Designing a minibinder against a putative gamma-glutamylcyclotransferase

A tryptophan in the last helix of the target, just ahead of three arginines and the terminal glycine, is the landmark of this site. The protein is a putative gamma-glutamylcyclotransferase from Methylohalomonas lacus, and the partner is a 69-residue minibinder. Every structure and outcome here is computed, so binding is a model's prediction from the interface and has not been measured.

Target sequence: MSRYGVFVYGTLLDADLRCEVCGRSVPAAPARLPDYRRYRLRNLPYPGIVAEPGAEVVGQLLDVDARTLAALDRYEDSCYERRLLEVDSEAGRQRAYVYVIPQARRHLIDPRDWDLDRWRRWARRRG

Starting binder: MKMSPFRKDIMFRMFRKELKREGSITVTYTDPETGEEVTQTFSADDKNLFASFDKYFHAQMKKLEQEAQ

Computed backbone of the complex, before any changes:
């Protein structure tokens, strides 16, 4: 059974949402992606990351099977491009899938910081 | 039946995918606060899409709760 690394940095940092999307609890560990920076996306509640030399994205590295990777692909907006990139974790440097905003879509970037708790407040609001 | 707080995020993402495929989507729903019928057209490029989606989402959740009773 094939296992894949997936680096997450946005809404999937929320363990409860991640469990709902994946259909089960998945192993996760702190990780960092060099040379990318996280921003808000214009008119959207979830963020994007773009290549930016010298920057760094703090997130988590997930360990998933093929079925879970397919579920993540269905969950993530089509504005992302899934790439295989090197991430740093306590276990060292390894390859992981990452959903990024490609250069052709940089116009989607709102150059303000994205905040998980701001998204949580929107997602939980009833009215 | 409890409504998951994550259902809004998931439904918004699914709605947005359909919206991008169709260009625009027109819906009619009952305003959950006033009880009046609303006809609304969404576009993928709407300036406040995720905010305007809230009313539609809550109308759908209210409808689902009523059908489950």
């Amino acid at each position: 059974m094939s296992r894949y690394g997936v680096f997450v940095y946005g809404t999937l940092l929320d363990a409860d949402l991640r469990c709902e999307v994946c259909g089960r609890s998945v192993p996760a560990a702190p990780a960092r992606l060099p040379d990318y920076r996280r921003y808000r996306l214009r008119n959207l509640p979830y963020p994007g990351i773009v290549a930016e030399p010298g920057a760094e994205v703090v997130g988590q590295l997930l360990d998933v099977d093929a079925r879970t990777l397919a579920a993540l692909d269905r969950y993530e907006d089509s504005c992302y491009e899934r790439r295989l990139l090197e991430v740093d974790s306590e276990a060292g440097r390894q390859r992981a899938y990452v959903y990024v905003i490609p250069q052709a879509r940089r116009h989607l970037i709102d150059p303000r910081d994205w905040d998980l708790d701001r998204w949580r407040r929107w997602a939980r609001r009833r009215g | 039946m409890k409504m998951s707080p994550f259902r809004k995020d998931i439904m918004f993402r699914m709605f947005r995918k359909e919206l991008k495929r169709e260009g625009s989507i027109t819906v009619t729903y009952t305003d959950p606060e006033t009880g009046e019928e609303v006809t609304q057209t969404f576009s993928a490029d709407d300036k406040n899409l995720f905010a305007s989606f809230d009313k539609y989402f809550h109308a759908q959740m209210k409808k689902l709760e009523q059908e489950a009773q």

That tryptophan is the target's Trp122. With Trp119, Tyr46 and Tyr75 it forms an aromatic surface, bordered by acidic Glu76 and Asp77 and by the basic tail at Arg125 and Arg126. The binder's first helix lies across this surface, with Phe12 against Leu44, Pro45, Tyr46 and Trp122, and Arg16 paired with Asp77. Its second helix runs past Trp122 toward the tail. Each mutation below is in the binder, and each mutant is compared with the reference, the best design so far.

With Lys20→Leu, in the first helix, predicted binding is stronger. The lysine forms a salt bridge with the target's Asp77 and a hydrogen bond to Ser78, whereas the leucine only grazes Ser78. Elsewhere, the binder's Glu65 picks up a salt bridge to the target's Arg126. The local contacts do not explain the gain, though Asp77 already has a partner in the binder's Arg16 and may not need another. This mutant becomes the reference.

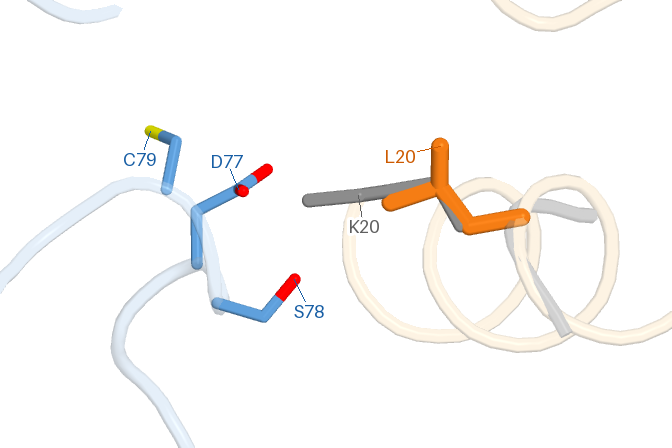
Lys20→Leu beside the target's Asp77, Ser78 and Cys79, with the old side chain in gray, the new one in orange and target residues in blue. In every panel, a dashed line is a polar contact in that particular model; the discussion ignores those that don't recur across predictions.

Phe50→Val, in the second helix, is predicted to improve binding. The phenyl ring touches the target's Asn43, Leu44, Pro45 and Trp122, and valine keeps just Leu44 and Trp122. A compact hydrophobic group seems to be enough here, and may let the helix settle more comfortably, although the contacts show no direct gain. Val50 joins Leu20 in the reference.

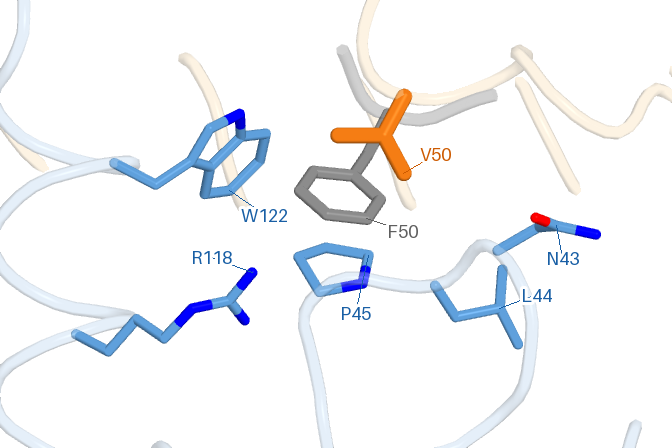
Phe50→Val with the target's Asn43, Leu44, Pro45 and Trp122.

Asp9→Phe, in the first helix, is disfavored by the calculation. The aspartate hydrogen-bonds to the target's Tyr75 and Trp119. The ring gives up those bonds and reaches widely among Thr11, Leu17, Pro45, Tyr46, Tyr75, Trp119 and Trp122. Meanwhile the binder's Arg13 loses its hydrogen bond to Thr11 and its salt bridge to Glu76, which suggests that the ring crowds its neighbors. Asp9 stays.

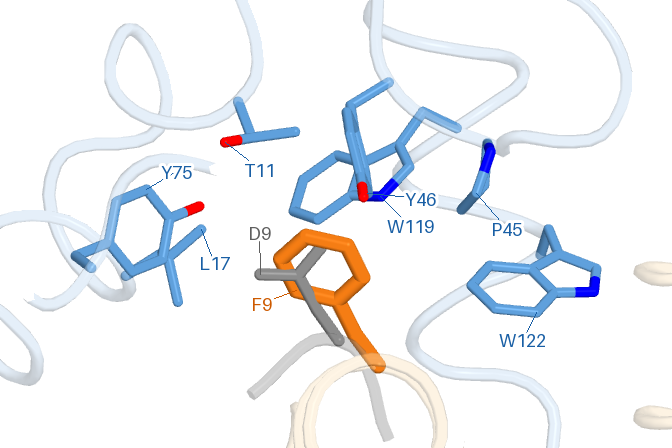
Asp9→Phe among the target's Tyr46, Tyr75, Trp119 and Trp122.

Asp9→Pro leaves predicted binding about the same. Proline cannot make the aspartate's hydrogen bonds either, but it rests against the target's Trp119, Trp122 and Ala123, and the binder's Arg13 keeps its partners. Those bonds are evidently replaceable, so bulk is the likelier problem with phenylalanine. With no clear gain, the reference is unchanged.

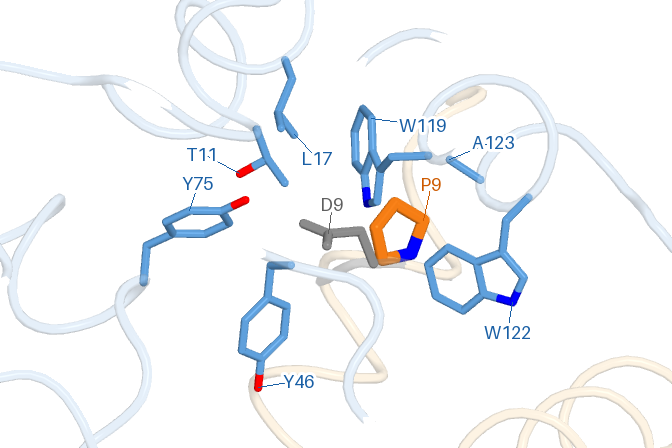
Asp9→Pro with the target's Tyr75, Trp119, Trp122 and Ala123.

Farther along the first helix, Lys17→Ala is predicted to be harmless. The lysine hydrogen-bonds to the backbone of the target's Arg74 and Glu76, while alanine has no lasting contact. Bonds from a flexible lysine may be worth little, or a new one from the binder's Arg13 to the Tyr75 backbone may compensate. The mutation is not kept.

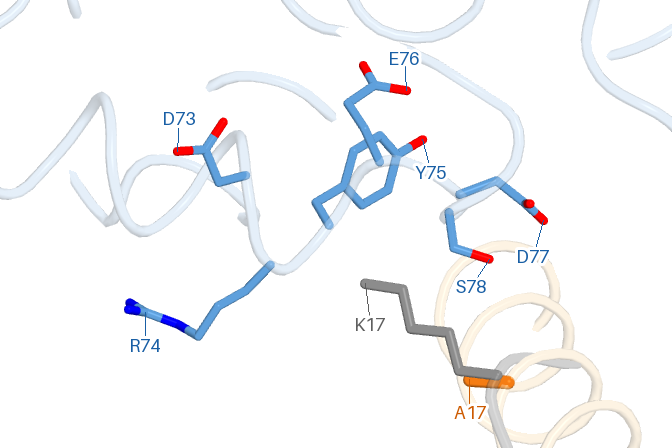
Lys17→Ala near the target's Arg74, Tyr75 and Glu76.

Lys8→His and His58→Asp, one in each helix, are together predicted to be helpful. Lys8 lies on the target's Trp122 and bonds to the backbone there, but brings a positive charge close to Arg125. The largely neutral histidine keeps the Trp122 contacts and leans on Arg125. Asp58 trades the old histidine's backbone bonds to Arg126 and Gly127 for a salt bridge with Arg125, and the binder's Arg7 now reaches the Arg126 backbone. Both mutations plausibly suit a basic tail, and the credit cannot be divided. Both enter the reference.

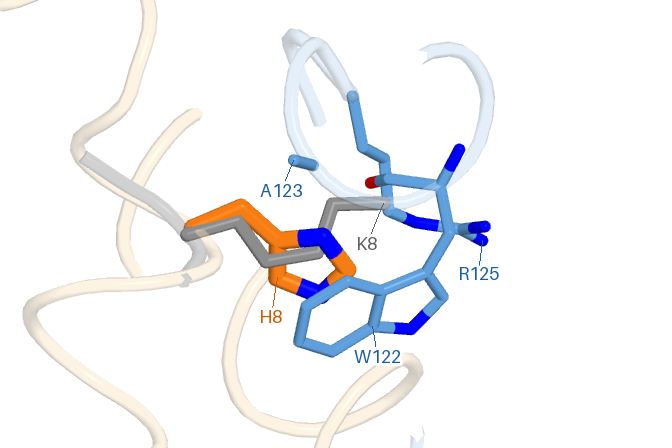
Lys8→His with the target's Trp122, Ala123 and Arg125.

On this new background, Asp9→Phe makes predicted binding much weaker. The ring again pushes in among the target's aromatics in place of the bonds to Tyr75 and Trp119. This time the binder's His8 shifts from Arg125 toward Arg126 and loses its bond to the Trp122 backbone, and Arg7 lets go of Arg126. The ring appears to displace the start of the helix, and it is not adopted.

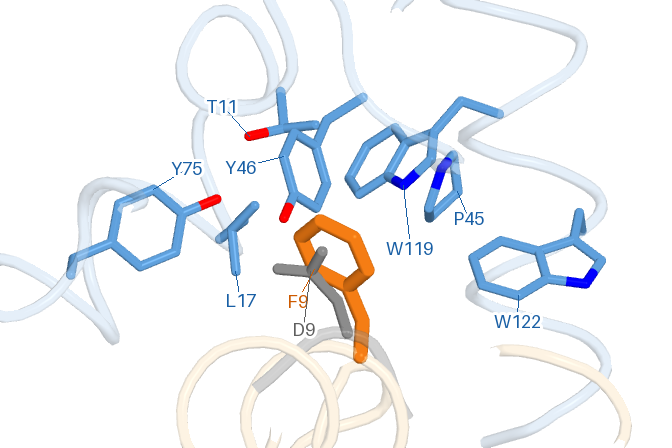
Asp9→Phe with the target's Thr11, Leu17, Tyr75 and Trp119.

The calculation is indifferent to Lys2→Asn combined with Asp54→Thr. Position 2, in the opening loop, makes no persistent contact as either residue. In the second helix, threonine keeps the aspartate's hydrogen bond to the target's Trp122 and its contact with Arg125, losing the salt bridge. Perhaps Asp58 supplies enough negative charge. The backbone bonds made by the binder's Arg7 and His8 also lapse, so they need not be decisive by themselves. The reference stands.

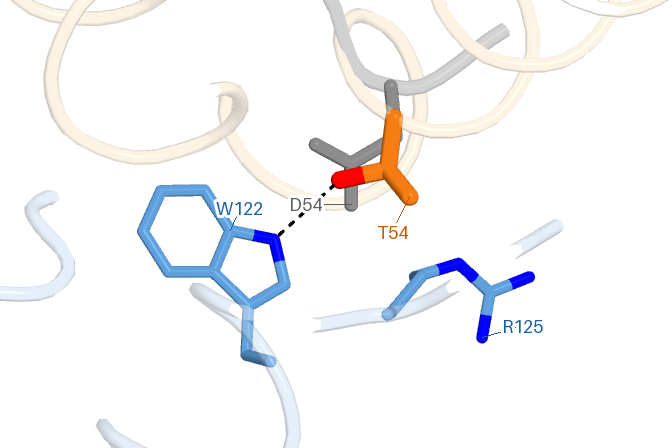
Asp54→Thr beside the target's Trp122 and Arg125.

Predicted binding hardly moves with Ile10→Leu and Glu65→Arg. In the first helix, Ile10 only brushes the target's Glu20, and leucine lies against Tyr75 instead. Late in the second helix, Glu65 has no regular partner in this reference, while arginine bonds to the Gly127 backbone. The binder's Asp54 loses its salt bridge to Arg125, so small gains and losses may cancel. Neither mutation is retained.

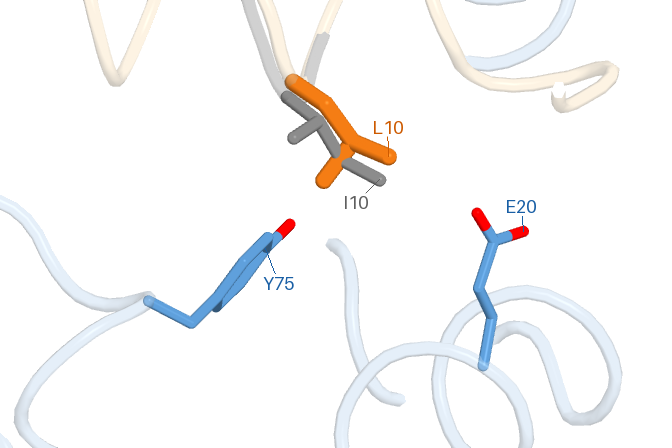
Ile10→Leu with the target's Glu20 and Tyr75.

Pairing Asp9→Phe with Glu65→Arg is predicted to impair binding severely. Arg65 finds no stable partner here, while Phe9 takes the same place among the target's aromatics and the binder's Arg7 and His8 slip as before. Since phenylalanine alone incurs a large penalty on this reference, it is the probable cause. The pair is dropped.

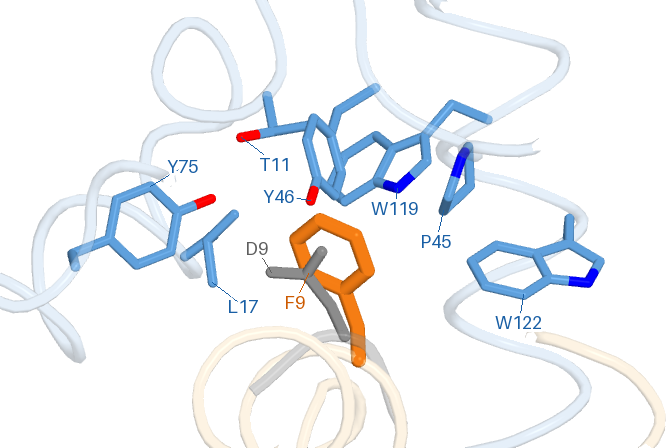
Asp9→Phe with the target's Pro45, Tyr46, Tyr75 and Trp122.

His8→Leu is predicted to be harmful. Leucine still touches the target's Trp122, but loses the histidine's backbone hydrogen bond and its contact with Arg125. The binder's Arg7 and Phe57 also disengage from the tail. Removing the original lysine's charge is thus not the whole story, and a flat polar ring seems better able to hold Trp122 and Arg125 together. His8 remains.

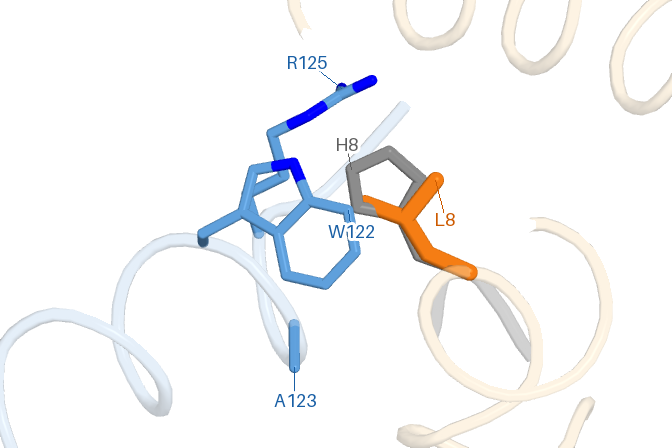
His8→Leu beside the target's Trp122, Ala123 and Arg125.

For Lys47→Pro with Glu65→Arg, predicted binding is weaker. Position 47, in the loop before the second helix, only skims the target's Asn43 as either residue, and Arg65 has no lasting contact. The binder's Arg7 and His8 lose their usual hold on the tail. Proline might alter the loop, or arginine might be unwelcome near a basic patch, but the contacts do not decide between them. Neither is carried forward.

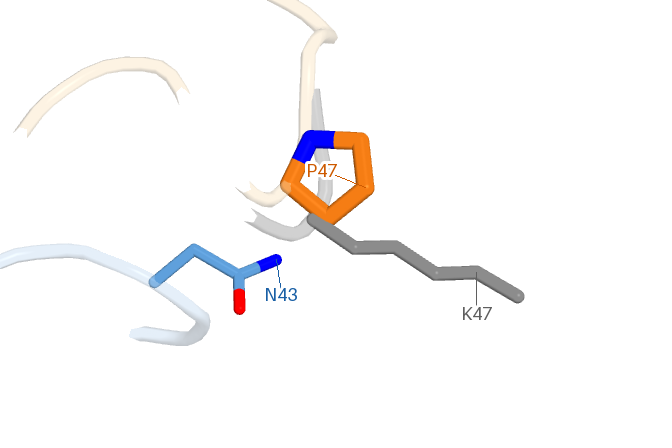
Lys47→Pro near the target's Asn43.

Arg7→Met, at the start of the first helix, is strongly disfavored by the calculation. The arginine bonds to the backbone of the target's Arg126, despite their like charges. In the mutant the binder adopts a different pose, with methionine against Thr11, Tyr46 and Tyr75. A hydrophobic side chain here may be drawn to the aromatic surface and favor a poorer arrangement. The reference keeps Arg7.

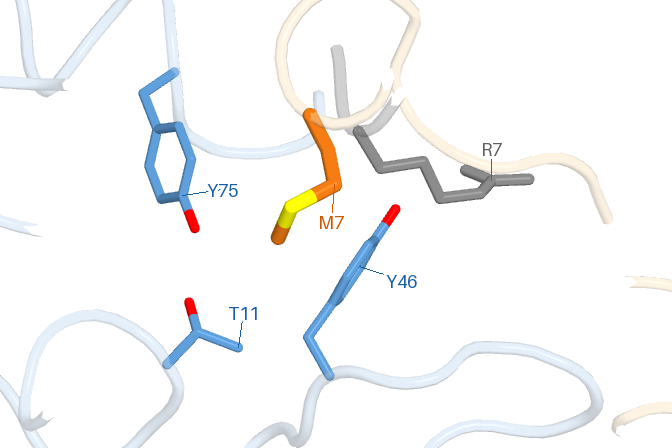
Arg7→Met with the target's Thr11, Tyr46 and Tyr75, the old binder laid onto the new pose.

Asp9→Phe together with Lys47→Pro gives far weaker predicted binding. Pro47, like the lysine, scarcely meets the target's Asn43. Phe9 again replaces the bonds to Tyr75 and Trp119 with broad ring contacts, while the binder's Phe6 leaves Asp14 and its Arg7 and His8 lose their backbone bonds. The phenylalanine is probably sufficient to explain this, and both mutations are discarded.

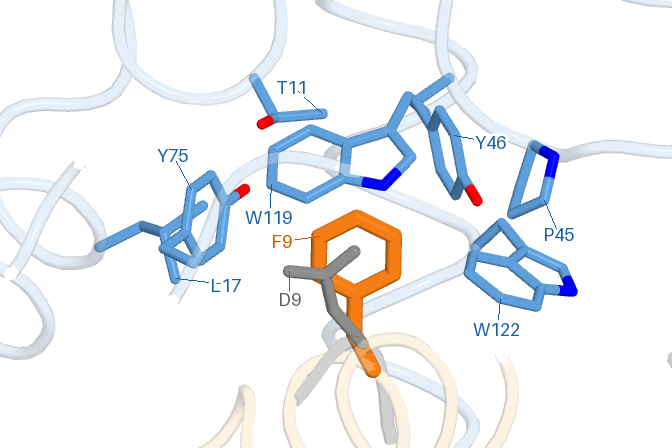
Asp9→Phe with the target's Thr11, Tyr46, Trp119 and Trp122.

In the middle of the first helix, Arg13→His is predicted to impair binding. Arginine lies against the target's Tyr46 and Tyr75, hydrogen-bonds to Thr11 and Tyr75, and forms a salt bridge with Glu76. Histidine preserves only the contact with the rings. It presumably lacks the reach and charge to satisfy the polar groups around them, and Arg13 stays.

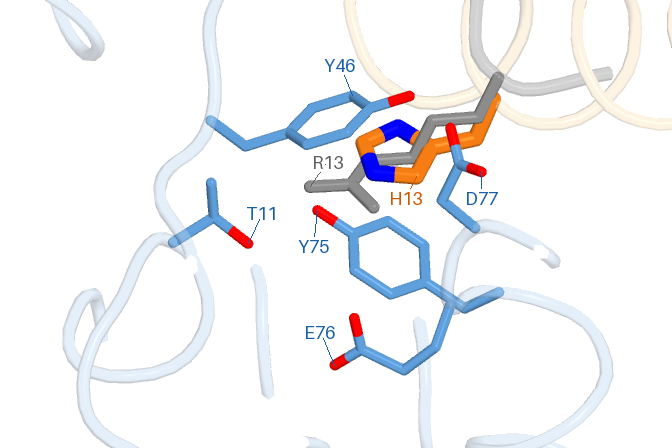
Arg13→His among the target's Thr11, Tyr46, Tyr75 and Glu76.

Predicted binding is weaker with Met61→Trp, in the second helix. Methionine rests on the target's terminal Gly127, but tryptophan makes no consistent contact, and the binder's Phe57 comes away from Arg125. A flexible side chain may fit the end of the chain better than a large rigid ring. Met61 is retained.

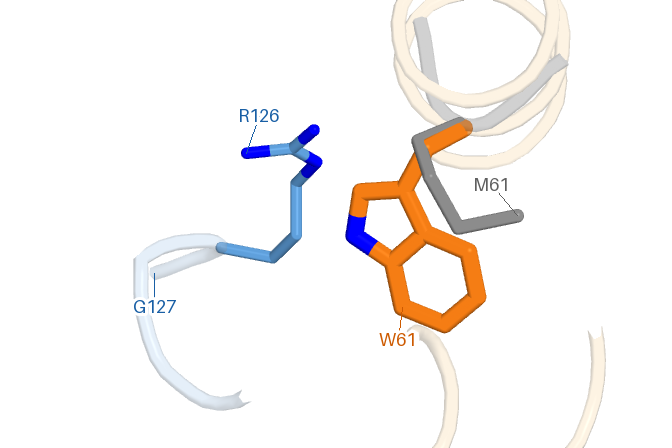
Met61→Trp near the target's Arg126 and Gly127.

The calculation disfavors Phe6→Leu, in the loop leading into the first helix. Phenylalanine spans the target's Asp14, Asp16, Leu17 and Trp119. Leucine keeps Asp16 and Leu17 and touches Arg124, but misses Asp14 and Trp119. This patch appears to need the breadth of an aromatic ring, so Phe6 stays.

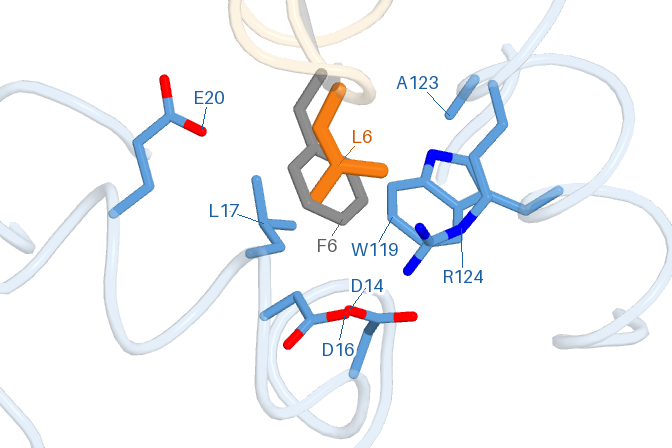
Phe6→Leu with the target's Asp14, Asp16, Leu17, Trp119 and Arg124.

Asp54→Met is predicted to be harmful. Methionine lies against the target's Trp122 but has neither the hydrogen bond to it nor any contact with Arg125, and the binder's Phe57 leaves the tail. Threonine, tolerated in the earlier double mutant, also lacks the charge, so what seems to count is a short polar side chain that bonds to Trp122 and stays beside Arg125. The reference keeps Asp54.

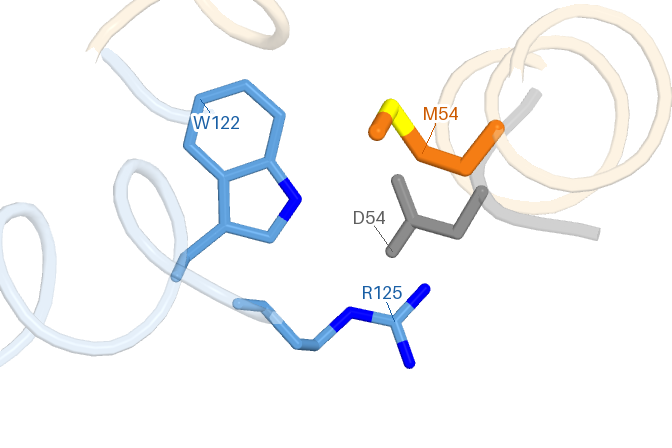
Asp54→Met beside the target's Trp122 and Arg125.

One turn along, Asp58→Met weakens predicted binding. The aspartate's salt bridge with the target's Arg125 and its contact with Gly127 both disappear, and methionine finds no replacement. The binder's His8 also moves off Arg125. This supports the idea that Asp58 helps hold that arginine in place, and the mutation is not kept.

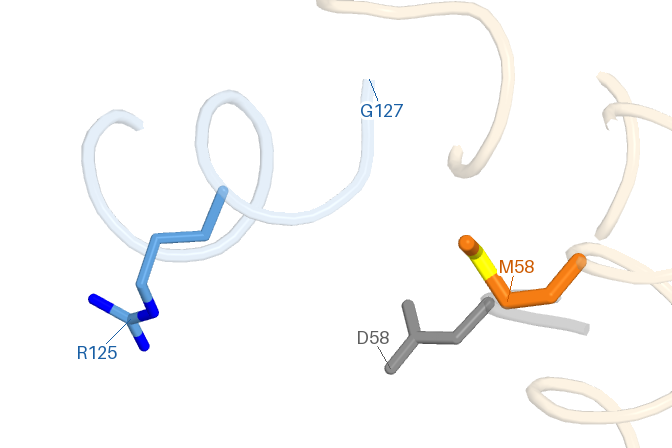
Asp58→Met with the target's Arg125 and Gly127.

The best design overall carries Lys8→His, Lys20→Leu, Phe50→Val and His58→Asp. Its predicted binding is much stronger than that of the starting binder, and the modelled interface is a confident one.

Final binder: MKMSPFRHDIMFRMFRKELLREGSITVTYTDPETGEEVTQTFSADDKNLVASFDKYFDAQMKKLEQEAQ

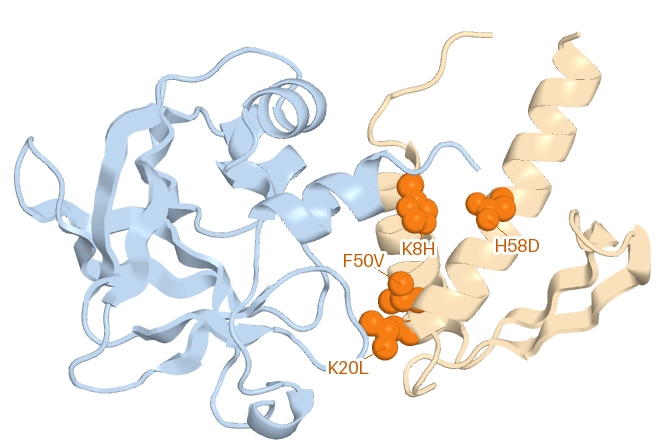
The whole final complex, with the target in pale blue, the binder in pale orange and the side chains that differ from the start as orange spheres.

On the target's aromatic surface, the predictions favor an aromatic ring at binder position 6, against Leu17 and Trp119, and an arginine at 13 that reaches Thr11, Tyr75 and Glu76. Position 9 should stay small, with aspartate or, on an earlier reference, proline acceptable. A compact hydrophobic residue at 50 suits Leu44 and Trp122. The binder's Phe12 and Arg16 also sit in the interface, although neither is tested by mutation. At the edge, Lys17 is dispensable and leucine is preferred to lysine at 20.

Around the target's Trp122 and its basic tail, the predictions favor histidine at binder position 8, a short hydrogen-bonding residue at 54, an acid at 58 to meet Arg125, and methionine at 61 against Gly127, with Arg7 left in place. They argue against hydrophobic replacements at 7, 8, 54 and 58, against tryptophan at 61, and most consistently against phenylalanine at 9, which touches more of the target yet appears to unsettle the contacts around it.